Fitting a nanobody to the helices of ribonuclease VapC

How can a binder cover exposed leucines and valines when charged side chains lie right beside them? That is the problem posed by this helical site on ribonuclease VapC, from the Terrabacteria group. Burying nonpolar surface generally pays, while burying a charge without a partner is costly.

Target: MIVTDASAVLDVLLHPSDVPALVERILTSGDAVAAPDLLDVEVLSVLRRWERRGEISARRGGQVLDDLQLLPIVRHPARPLVRAAWALRHTLTAYDAQYVALAKALSATLATTDGRMAKAARAAGVQAV

Starting nanobody: EVQLAESGGGLVEPGGSLRLSCAASGRTISDFTLGWGRQAPGKQRELVATILIRGGTLYVDSVKGRFTISRDNAKNTVYLQMNSLKPEDTAVYYCNAQGLDELGRIRQSWGQGTQVTVSS

Co-folded model of the target and the binder:
């Protein structure tokens, strides 16, 4: 079981050689990859920011969103995670804490390219890749 | 629903090549993520290559650099070029299509499969 954040899933879509464990898991077991519902909002936010900076075209951003919708990533609601995320508030933002809290709840490895998030996840007893 | 029909399997020597084709019907493939899975004897079926709606490709490490997935939306067909084949590649190969249903849920379709046997 792997929990992905926005950084890792964007690498699947744009730079898959950077996230080989997540690519392998997506291909070999569709139910083994999860994320909070927040994932879609965070990817949208990243793509909007990149477009405003001229780092991606509107057309390419839309293509990434189309592809994201068909990746076999199971979404989990945020509501059951709020108390676990609250417990992490001293080391993680609320939105990052949702990913770590979900990974803890599922006994999953966290896939992220964010080194600060990976370090905080490990401090909370979550394996990170 | 999309219907998928694979062809191009056969017996090949190690180091050889095969090209698999998958003809789709019932729906156009332009809105589907497409893939090839395989099922070896005694194993579960697993995807080995996927081509995204907009053309990005994903591969498992065991086939990366040897297999190439491609799609031709105008011909409603997806391909798998398999090079440098190994006995470990022996399996039934299945075409896969993933699309969204009317409720936004991912639905998969699989073909009936084509046998690839790498001798030795």
């Amino acid at each position: 079981m792997i929990v992905t954040d926005a950084s890792a899933v964007l690498d699947v879509l744009l730079h898959p050689s950077d996230v080989p464990a997540l690519v392998e898991r997506i291909l070999t077991s569709g139910d083994a990859v999860a994320a909070p519902d927040l994932l879609d909002v965070e990817v949208l936010s990243v793509l909007r920011r990149w477009e405003r900076r001229g780092e991606i075209s509107a057309r390419r951003g839309g293509q990434v969103l189309d592809d994201l919708q068909l990746l076999p990533i199971v979404r989990h609601p945020a509501r059951p995670l709020v108390r676990a995320a609250w417990a992490l508030r001293h080391t993680l933002t609320a939105y990052d804490a949702q990913y770590v809290a979900l990974a803890k709840a599922l006994s999953a490895t966290l896939a992220t390219t964010d080194g600060r998030m990976a370090k905080a996840a490990r401090a909370a007893g979550v394996q990170a890749v | 629903e999309v219907q998928l029909a694979e062809s191009g399997g056969g017996l090949v020597e190690p180091g050889g090549s095969l090209r698999l084709s998958c003809a789709a019907s019932g729906r156009t493939i332009s809105d589907f993520t497409l893939g090839w899975g395989r099922q070896a004897p005694g194993k579960q079926r697993e995807l080995v290559a996927t081509i995204l709606i907009r053309g990005g490709t994903l591969y498992v490490d065991s086939v990366k650099g040897r297999f190439t997935i491609s799609r031709d939306n105008a011909k409603n067909t997806v391909y798998l070029q398999m090079n440098s084949l190994k006995p470990e590649d022996t399996a039934v190969y299945y075409c896969n299509a993933q699309g969204l249903d009317e409720l936004g849920r991912i639905r998969q379709s699989w073909g009936q499969g084509t046998q690839v046997t790498v001798s030795s």

However plausible they look, all structures and binding effects here are computed, not measured. Numbering runs sequentially along each chain, with no antibody scheme. Every change is in the nanobody, and each mutant is compared with the template, the best design so far.

1. Q: Leu58, in CDR2, rests on target Val12, Pro16, Val23 and Leu27. What does L58G do? A: The calculation strongly disfavors it and finds no reliable binding arrangement. Glycine probably leaves this nonpolar patch uncovered and loosens the backbone.

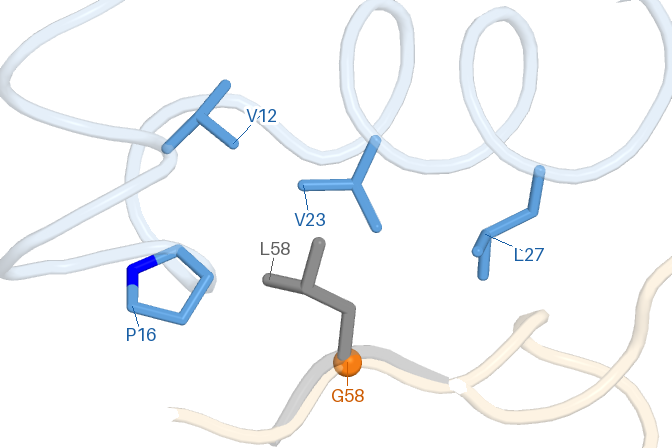
L58G laid onto the template's pose by target Val12, Pro16, Val23 and Leu27, with the old side chain gray, the new orange and target residues blue. Here and below, any dashes link polar atoms that lie close in one sampled model; a bond that most other predictions lack is treated as absent in the text.

2. Q: Tyr59, also in CDR2, only grazes target Val23 and Leu27. How does Y59D fare? A: It is heavily disfavored, and the complex cannot be placed with confidence. Such light contacts explain little, but a charge may suit these nonpolar neighbors poorly or unsettle the nanobody itself.

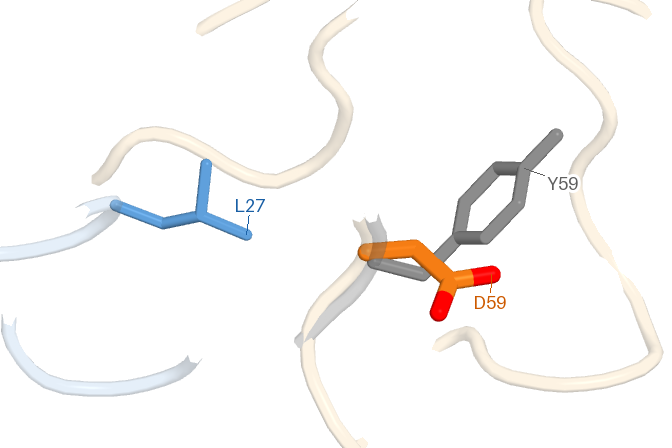
Y59D laid onto the template's pose near target Leu27.

3. Q: Arg54 in CDR2 touches target Gln63, forms a salt bridge with Asp66 and makes a backbone hydrogen bond to Asp67. Gly99 in CDR3 skims target Leu70. What follows from R54I + L58K + Y59W + G99S? A: The set is strongly disfavored, with no dependable pose. Lysine on the nonpolar patch is a suspect, though no single change can be blamed.

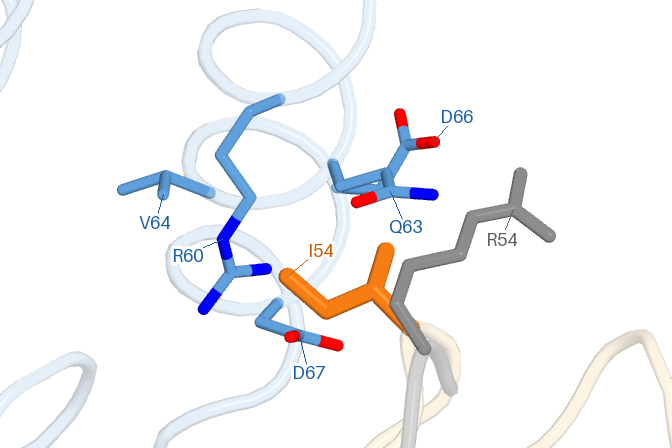
R54I laid onto the template's pose among target Arg60, Gln63, Val64, Asp66 and Asp67.

4. Q: Gly56 in CDR2 has no lasting target contact. What comes of G56T? A: The calculation favors it, and it becomes the template. Thr56 hydrogen-bonds to the backbone of target Leu13 and lies against Leu13 and Pro16, so its hydroxyl and methyl both seem useful. Nanobody Arg54 now reaches target Leu14 and approaches Arg60.

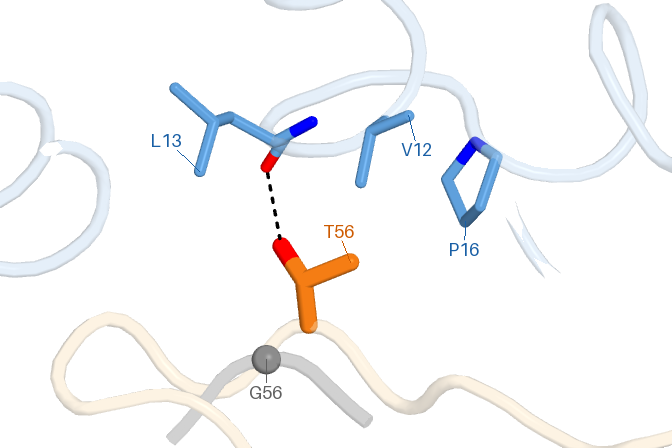
G56T beside target Val12, Leu13 and Pro16.

5. Q: Ile53 in CDR2 makes a backbone hydrogen bond to target Asp67. What is the effect of I53N? A: This mutant is strongly disfavored. The bond survives, so the contacts give no explanation; isoleucine's nonpolar bulk may support the loop.

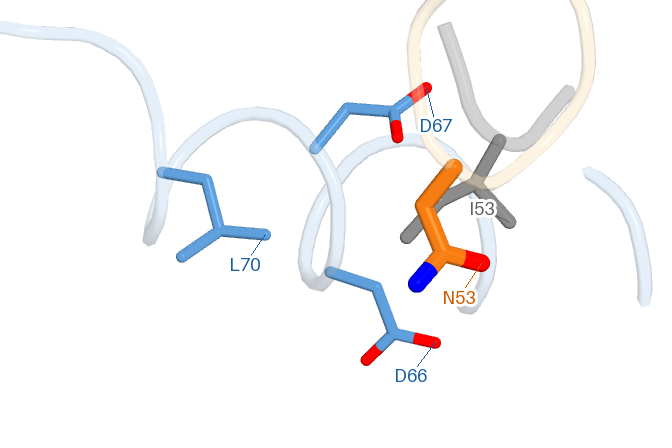
I53N near target Asp66, Asp67 and Leu70.

6. Q: Gln98 in CDR3 brushes target Leu70. How is Q98N judged? A: It is favored and carried forward. Asn98 touches Leu70 just as lightly, while nanobody Ile53 gains contact with target Gln63. The benefit may be indirect.

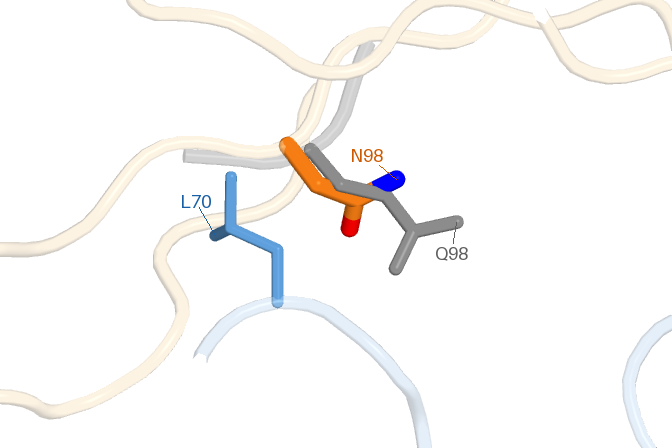
Q98N beside target Leu70.

7. Q: Tyr59 now skims target Val23, Glu24 and Leu27. What about Y59L? A: The calculation is indifferent, and the template stays. Leu59 still grazes Val23 and Leu27, suggesting that the aromatic ring is dispensable.

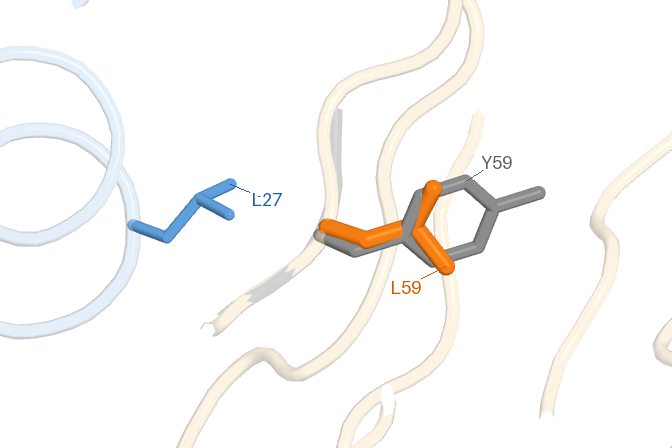
Y59L near target Leu27.

8. Q: Arg54 leans on target Leu14, sits near Arg60 and keeps its backbone bond to Asp67. What does R54Y bring? A: A favored mutant, which takes over as template. Tyr54 keeps that bond, lies against target Gln63 and Asp66, and hydrogen-bonds to Asp66. Removing a positive charge near Arg60 plausibly helps.

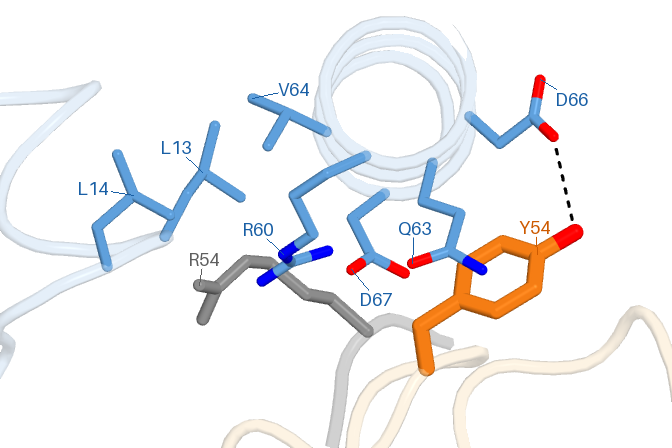
R54Y among target Leu13, Leu14, Arg60, Gln63, Val64, Asp66 and Asp67.

9. Q: Besides its backbone bond, Ile53 now rests on target Asp66 and Leu70. Where does I53T lead? A: It is disfavored. Thr53 adds a hydrogen bond to target Asp67 but gives up that packing, apparently a poor trade.

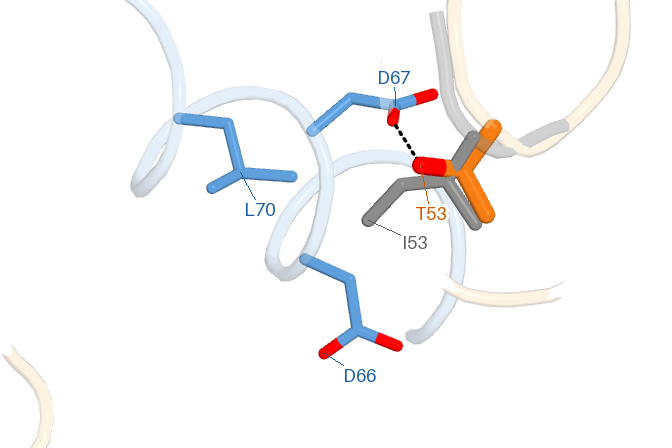
I53T near target Asp66, Asp67 and Leu70.

10. Q: The nanobody's Thr28, in CDR1, makes no steady contact with the target. What happens with T28S? A: It is neither favored nor disfavored, and is not kept. Serine likewise stays clear of the target, which probably accounts for the tie.

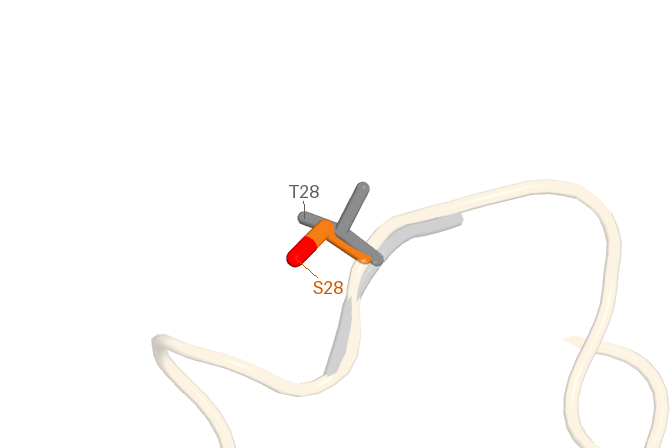
T28S, with no target residue close enough to draw.

11. Q: Leu58 still covers target Val12, Pro16, Val23 and Leu27. How does L58P compare? A: The calculation disfavors it. Pro58 holds Pro16 and Val23 but loses Val12 and Leu27, and framework Asp61 loses its backbone bond to target Glu24. Proline appears too short to span the patch.

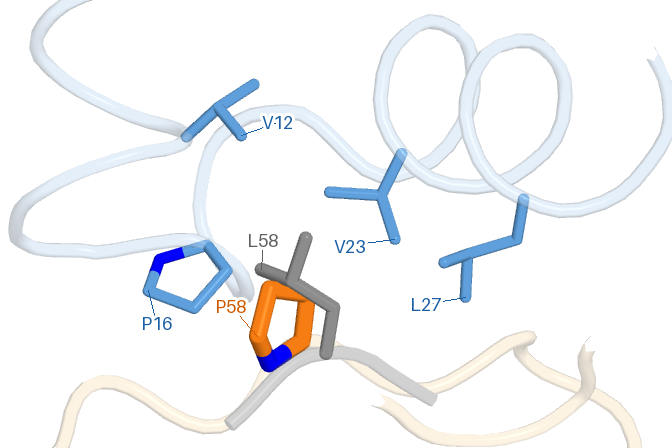
L58P against target Val12, Pro16, Val23 and Leu27.

12. Q: Thr50 in CDR2 grazes target Leu27, and Tyr54 engages Gln63, Asp66 and Asp67. In CDR3, Asn98 brushes target Leu70, and Leu100 rests on Gln69 and Leu70. What results from T50S + Y54V + N98V + L100F? A: The combination is favored and becomes the template. Ser50 still only grazes Leu27. Val54 nestles against target Arg60, Gln63 and Val64, with backbone bonds to Arg60 and Asp67. Val98 settles on Leu70, Phe100 extends its reach to Asp66, and Thr33 in CDR1 gains a hydrogen bond to Asp67. Closer nonpolar packing may be responsible, but the credit cannot be divided.

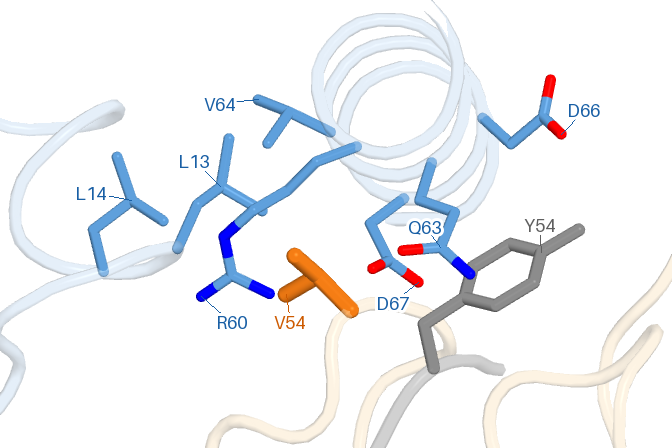
Y54V among target Leu13, Leu14, Arg60, Gln63, Val64, Asp66 and Asp67.

13. Q: Tyr59 remains in light contact with target Val23 and Leu27. What does Y59F do? A: It comes out about level, so tyrosine stays. Phe59 makes the same contacts, and the hydroxyl seems to matter little.

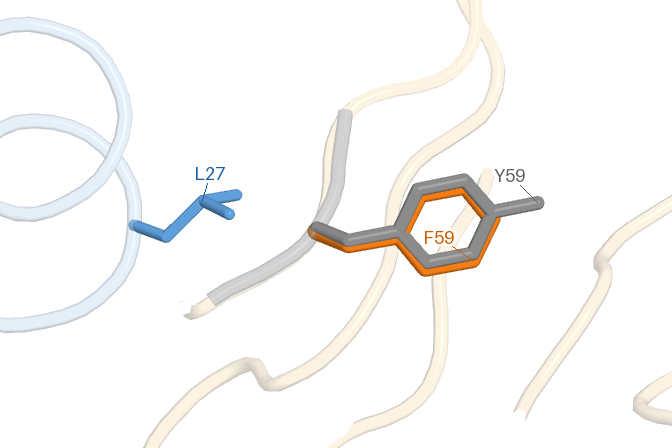
Y59F near target Leu27.

14. Q: Val54 sits against target Arg60, Gln63 and Val64, with backbone bonds to Arg60 and Asp67. How does V54L fare? A: The calculation strongly disfavors it. Leu54 also touches target Leu13 and packs against Asp67, but the bond to Arg60 is gone. Tyrosine was accepted in an earlier template, so size alone is an unlikely cause; leucine's shape may shift this loop.

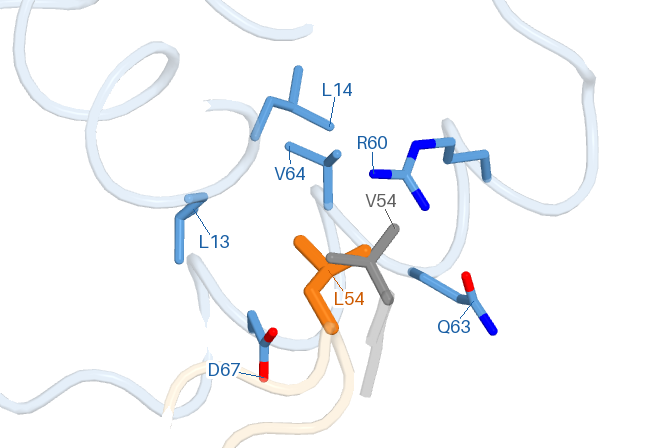
V54L among target Leu13, Leu14, Arg60, Gln63, Val64 and Asp67.

15. Q: Ile53 now rests on target Gln63 and Asp67, with its backbone bond to the latter. What comes of I53Y? A: It is disfavored. Tyr53 keeps the bond and Gln63, but packs on Asp66 in place of Asp67. Framework contacts are gained elsewhere, so the contacts leave the result unexplained.

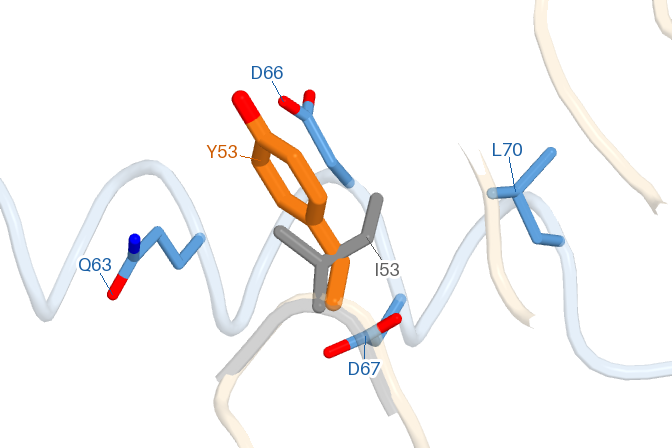
I53Y near target Gln63, Asp66, Asp67 and Leu70.

The best design is mutant 12, which differs from the start by T50S + R54V + G56T + Q98V + L100F. The calculation favors it by a wide margin over the start and models its interface confidently.

Final nanobody: EVQLAESGGGLVEPGGSLRLSCAASGRTISDFTLGWGRQAPGKQRELVASILIVGTTLYVDSVKGRFTISRDNAKNTVYLQMNSLKPEDTAVYYCNAVGFDELGRIRQSWGQGTQVTVSS

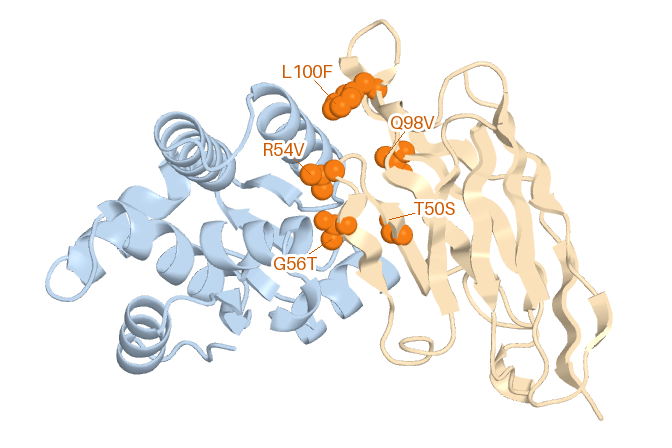
The final complex, target pale blue and nanobody pale orange, with side chains that differ from the start as orange spheres.

The predictions favor a binder that covers the target's nonpolar patches and pairs hydrogen bonds with that packing. CDR2 carries much of the interface: leucine at 58 spans target Val12, Pro16, Val23 and Leu27, threonine at 56 meets Leu13, and isoleucine at 53 and valine at 54 make backbone bonds to Asp67. In CDR3, nonpolar Val98, Phe100 and Ile106 gather on target Leu70, while framework Leu47 and Val60 cover Leu27, though none of these is tested alone. Nanobody position 59 accepts tyrosine, phenylalanine or leucine.

The predictions argue against glycine or proline at 58, aspartate at 59, polar or aromatic replacements at 53, and leucine for valine at 54. Positive charge near target Arg60 also looks best avoided.